# Minibinder substitutions against an isochorismatase-like protein

The target is an isochorismatase-like domain-containing protein from Actinomycetes.

Target sequence: MTDTQTPGTPALLVVDVQRDVIAESIHPEATVETIRGLVERARARSVPVIWVRHHADEELVLGSDGWQIVPELDPGEDPVVEKRYGDSFADTDLQDQLRRVGADGVVLCGAQTDACIRGTFYGALYRGYPVTLVSDAHTTGDLRPWGAPVGPEESIALLNLYAENTSLPGVRGSVVTAAEAFGD

Starting binder: SAAARRLRIRLFLLAQQLNPYFSERQFNRAYEIFLEKARAAGVTDPKDSAANPRLFREAMRQVLREE

In silico complex, binder last:
Amino acid sequence: MTDTQTPGTPALLVVDVQRDVIAESIHPEATVETIRGLVERARARSVPVIWVRHHADEELVLGSDGWQIVPELDPGEDPVVEKRYGDSFADTDLQDQLRRVGADGVVLCGAQTDACIRGTFYGALYRGYPVTLVSDAHTTGDLRPWGAPVGPEESIALLNLYAENTSLPGVRGSVVTAAEAFGD
Amino acid sequence: SAAARRLRIRLFLLAQQLNPYFSERQFNRAYEIFLEKARAAGVTDPKDSAANPRLFREAMRQVLREE
């Protein structure tokens, strides 16, 4: 079977836009507003939206205020995938949810850039999904106090650079802005 | 305390940023090792931004060596 790298029918994955995760990330209001607009555009074009939410027994505890998706966003009737790893596919039903909505490609936004966004970007590629990262719809926290050699702006920019230039046999990453996503 | 709880959340997020496949079990073990290292080093302030991240990164590496 010849793989021509034809783009699939995408789903929008909104990853870990949770109160405690966003509180630890830069540009929290702007990022959430960009994601809200992205969800509206996806819905207007009948693009499936799947939400991913992280939890653990003592952090982001199920039902806690910090675990909740930020109030500016409303999953509505969309599927919500609960996860415990930075890769949204690891030990979850995300692949089943993608199949149920007829998606064979992923448009990715959320937090944190160098954690669950990075993990999910590569996790999806390794499972054969083309991935489009929305360059202005992900964010992360400042690791410089914790020994990182660069700040969160650089981390965001580097993941965008990697996403645009990464390919595997039969699949690739790409990058769009929120304004370009699902658009004409 | 509130400061200790906030430190634990920050270290949990830090672990995800360093290794998105670091499991909850690995994190719990790394956090226990981190507390032992902090006590042994006399690091008592949850807001010590120089020592806490160094000791936590050492704890993460120790967990990986144990496995």

All structures and binding effects here are computed predictions that still need experimental testing.

## Helix 1 and the target's acidic surface

The first mutant, Arg8Tyr + Arg10Tyr, takes the starting binder as its reference. Binder Arg8 lies against target Glu58 and forms a salt bridge with Glu59, while Arg10 pairs with target Glu24 and touches Trp146. We'd expect binding to be weaker than the reference's. The mutant cannot be placed reliably on the target, but losing both salt bridges is a plausible cause.

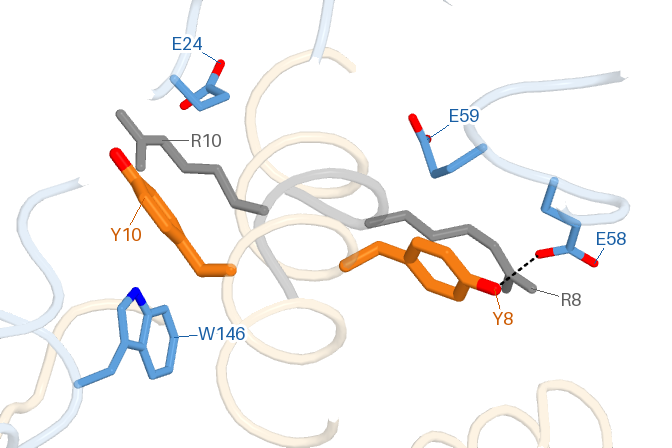
Arg8Tyr + Arg10Tyr, with old side chains gray, new ones orange, and target Glu24, Glu58, Glu59 and Trp146 blue. Here and below, any dashes link polar atoms that lie close in one sampled model; the description keeps to bonds found in a majority of the models.

Arg6Lys + Arg10His replaces the same Arg10 along with Arg6, which has no consistent partner. Versus the reference, this is probably an equally good binder. His10 hydrogen-bonds to target Glu24 and still meets Trp146, so a salt bridge seems optional here.

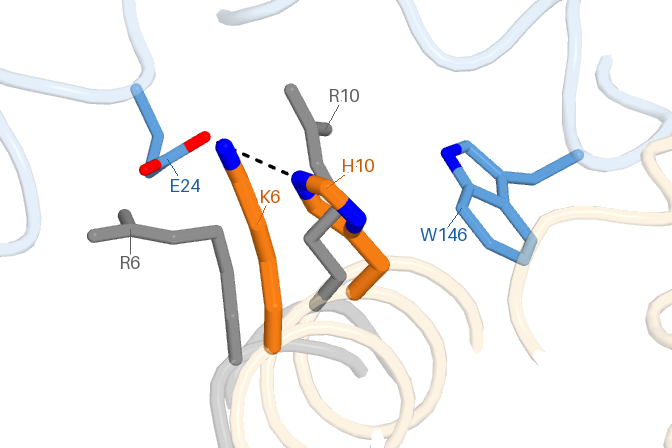
Arg6Lys + Arg10His with target Glu24 and Trp146.

Leu7Val shortens a side chain that only grazes target Trp146, and predicted affinity holds steady. Valine's contact is just as marginal, which probably explains the indifference.

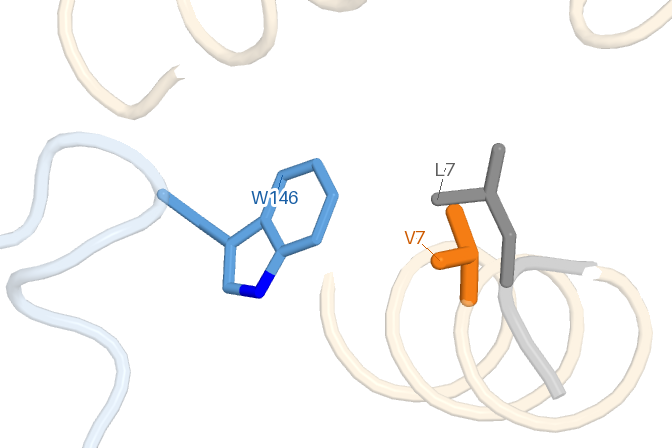
Leu7Val beside target Trp146.

Ile9Phe + Arg10Asn changes Ile9, which just brushes target Asp20, and Arg10, the partner of target Glu24 and Trp146. We'd expect far stronger binding, and this becomes the reference. Phe9 rests against target Asp20, Glu24, Glu59 and Leu60, while Asn10 keeps only Trp146. The ring likely covers surface that isoleucine left open, though the two substitutions' contributions aren't separated here.

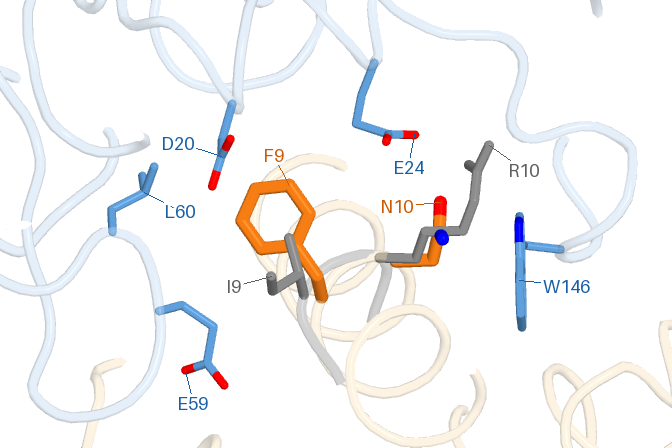
Ile9Phe + Arg10Asn with target Asp20, Glu24, Glu59, Leu60 and Trp146.

Leu13Thr replaces a leucine lying against target Glu24. The mutant probably binds as well as the reference. Threonine touches target Leu143 instead, apparently an even trade.

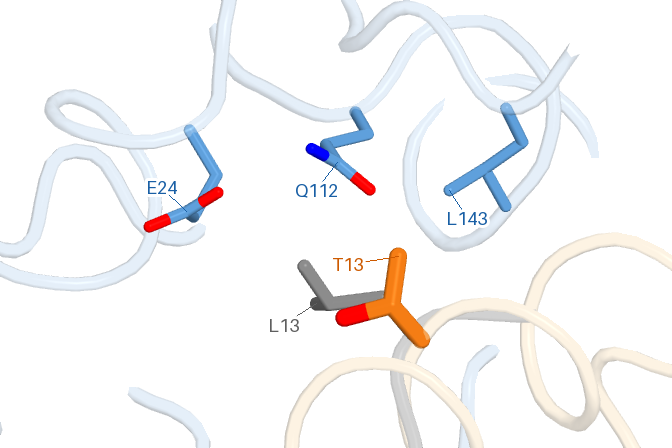
Leu13Thr with target Glu24, Gln112 and Leu143.

Leu14Phe + Glu24Arg spans two helices. Binder Leu14 touches target Trp146, and the binder's own Glu24, on helix 2, contacts target Ala56, hydrogen-bonds to Asp57's backbone and pairs with Arg84. Predicted affinity stays about level. Phe14 keeps the tryptophan contact, while Arg24 forms a salt bridge with target Asp57 but sits near Arg84. With both charges nearby on the target, either binder residue probably gets a mix of attraction and repulsion.

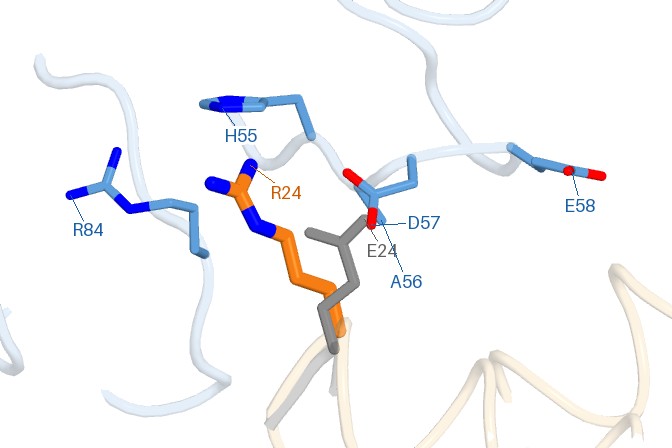
Binder Glu24Arg with target Ala56, Asp57 and Arg84.

Phe12Pro + Leu13Tyr alters Phe12, which lies on target Ala56 and Glu59, and Leu13, which meets target Glu24. We'd expect far weaker binding than the reference's. Pro12 retains only Glu59, and Tyr13 merely skims target Val21, Leu60 and Gln112. Proline lacks the backbone NH a helix relies on and may distort helix 1, but the tyrosine could share the blame.

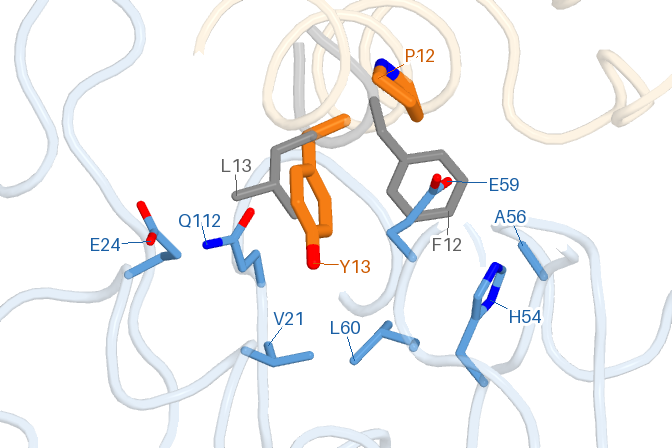
Phe12Pro + Leu13Tyr with target Val21, Glu24, Ala56, Glu59, Leu60 and Gln112.

Arg57Ser removes a helix 3 side chain that hydrogen-bonds to the backbone of target Trp146. Versus the reference, it is probably an equally good binder. Serine finds no lasting partner, suggesting that the bond contributes little.

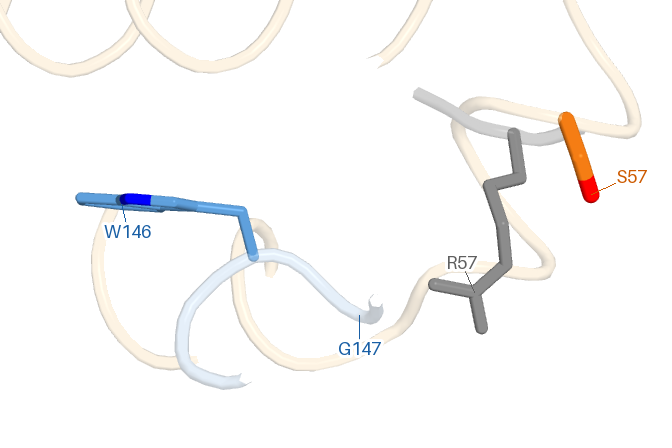
Arg57Ser with target Trp146 and Gly147.

Phe9Asp swaps out the ring nestled among target Asp20, Glu24, Glu59 and Leu60, and predicted affinity falls sharply. The packing disappears, and Asp9 sits near the negative charge of target Glu59. Both effects probably hurt, and a new salt bridge from binder Arg5 to target Glu58 doesn't compensate.

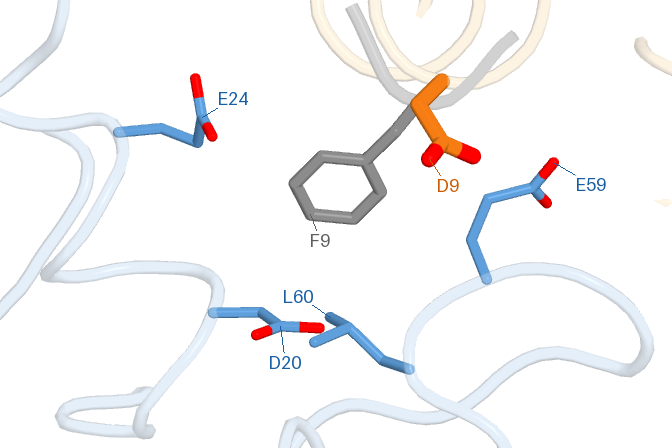
Phe9Asp with target Asp20, Glu24, Glu59 and Leu60.

## The end of helix 1, the loop and the Trp146 patch

Leu14Val + Pro20Leu changes Leu14, on target Trp146, and the loop's Pro20, which touches target Gly86, Arg118 and Gly119. We'd expect binding on par with the reference's. Both keep those partners, with Val14 adding target Leu143 and Leu20 adding Ala115. Position 20 also retains its backbone hydrogen bond to target Gly86, which may be why either side chain serves.

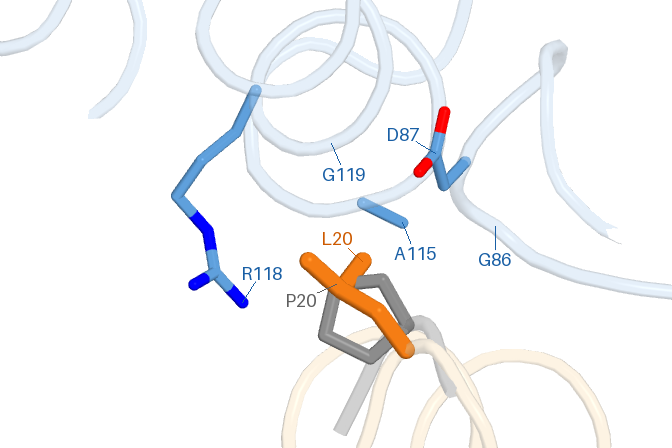
Pro20Leu with target Gly86, Ala115, Arg118 and Gly119.

Gln16Asn shortens a residue in glancing contact with target His54, Tyr85, Gly86 and Ala115. It probably binds about as well as the reference. Asparagine only brushes target His54, Ala115 and Arg118, so neither amide appears to do much.

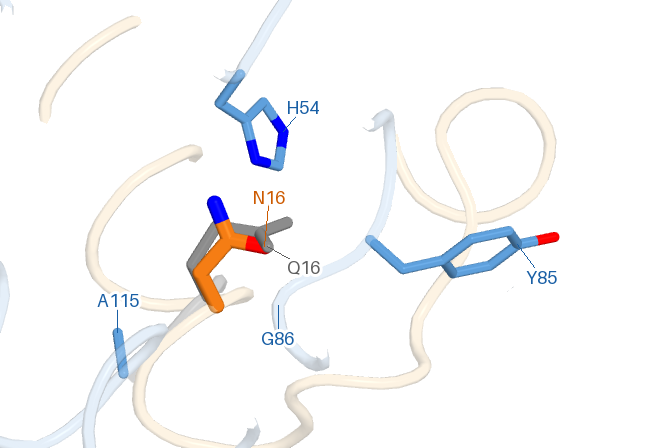
Gln16Asn with target His54, Tyr85, Gly86 and Ala115.

Pro53Lys replaces a helix 3 proline resting on target Trp146, and modelled affinity falls. Lysine still touches that tryptophan, so the contacts don't explain the loss. A long, charged side chain may simply fit poorly here.

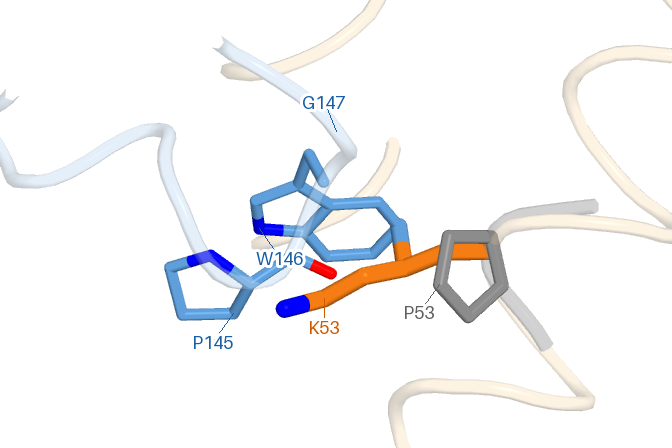
Pro53Lys with target Pro145, Trp146 and Gly147.

Leu14Val + Gln16Arg revisits the leucine on target Trp146 and the glutamine loosely facing target His54. We'd expect binding to match the reference's. Arg16 now lies against His54 and Val14 adds target Leu143, but binder Asn10 loses Trp146. The changes may offset each other.

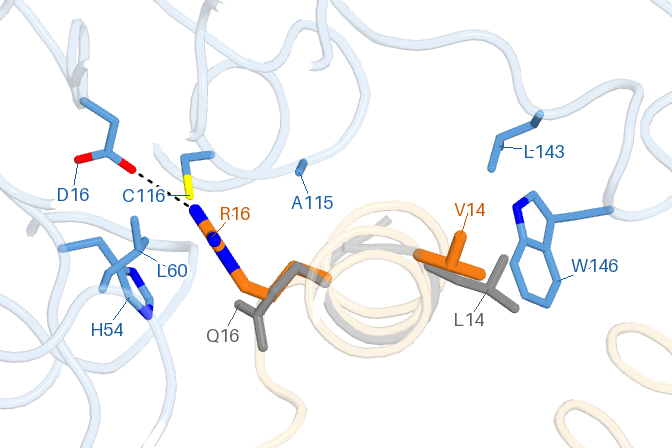
Leu14Val + Gln16Arg with target His54, Leu143 and Trp146.

Ser23Ile enlarges a loop residue that sits against target Tyr85. Versus the reference, this is probably the weaker binder. Isoleucine keeps that contact and binder Tyr21 joins it, while binder Leu11 loses target Trp146. The branched side chain may nudge the binder out of position.

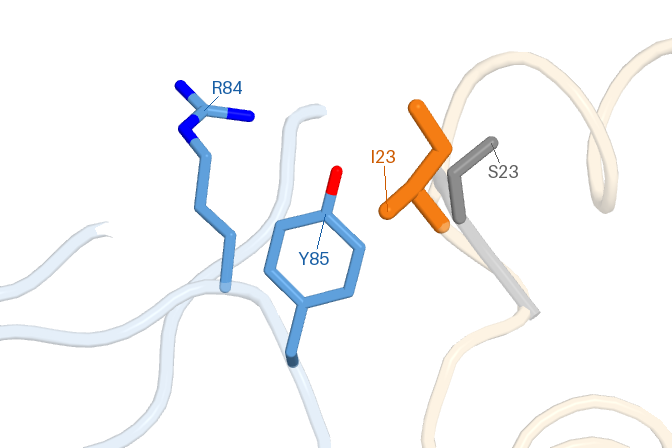
Ser23Ile with target Arg84 and Tyr85.

Gln16Leu + Gln17Ala removes two amides. Binder Gln16 is only loosely engaged, whereas Gln17 hydrogen-bonds to target Asp114 and Thr140 and touches Ala115 and Leu143. Predicted affinity rises, making this the reference. Leu16 settles against target His54, as does binder Phe12, and Ala17 keeps a contact with target Asp114 and a backbone hydrogen bond to Arg118. Nonpolar packing may outweigh hydrogen bonds that cost energy to desolvate, but neither substitution can be credited alone.

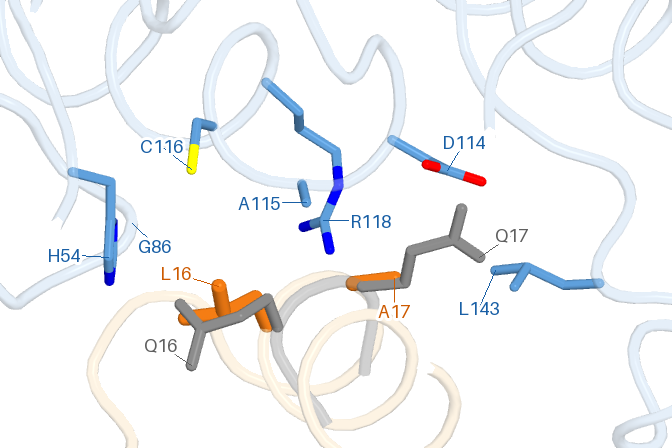
Gln16Leu + Gln17Ala with target His54, Asp114, Ala115, Arg118 and Leu143.

Pro53Gly removes a ring that, in this reference, touches target Trp146 and Gly147. We'd expect stronger binding, and the substitution is kept. Glycine itself hardly reaches Trp146, but binder Ser49 now lies against it, and binder Ala50 makes a backbone-to-backbone hydrogen bond with target Pro145. Removing bulk probably lets helix 3 settle closer, which also fits lysine's poor showing.

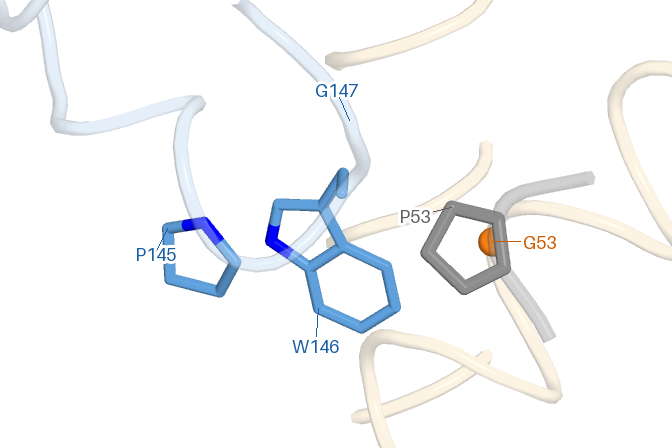
Pro53Gly with target Pro145, Trp146 and Gly147.

## The interface as a whole

The best design overall carries Ile9Phe + Arg10Asn + Gln16Leu + Gln17Ala + Pro53Gly. Its interface is modelled with confidence, and it is predicted to bind far better than the start.

Its sequence: SAAARRLRFNLFLLALALNPYFSERQFNRAYEIFLEKARAAGVTDPKDSAANGRLFREAMRQVLREE

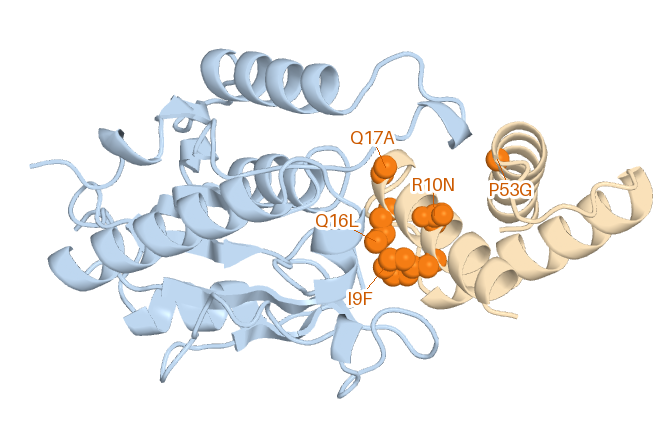
The final complex, with the target pale blue, the binder pale orange and side chains that differ from the start as orange spheres.

The predictions favor a largely nonpolar face on helix 1. That means an aromatic ring at binder position 9 against target Leu60 and its acidic neighbors, Phe12 and Leu16 on target His54, and a small residue at 17 alongside that leucine. Binder Arg6 and Arg8 add salt bridges to target Glu24 and Glu59, while positions 7, 10, 11 and 14 gather around target Trp146.

On helix 3, the predictions favor glycine at 53, with Ser49 and Ala50 reaching target Pro145. In the loop, the favored design keeps position 20's backbone bond to target Gly86, Tyr21's hydrogen bond to target Asp87, and a small serine at 23. Binder positions 7, 14, 20, 24 and 57 tolerate the alternatives tried.

The predictions argue against a negative charge at 9, isoleucine at 23 and lysine at 53. They also disfavor replacing both Arg8 and Arg10 with tyrosine, or combining a mid-helix proline at 12 with tyrosine at 13.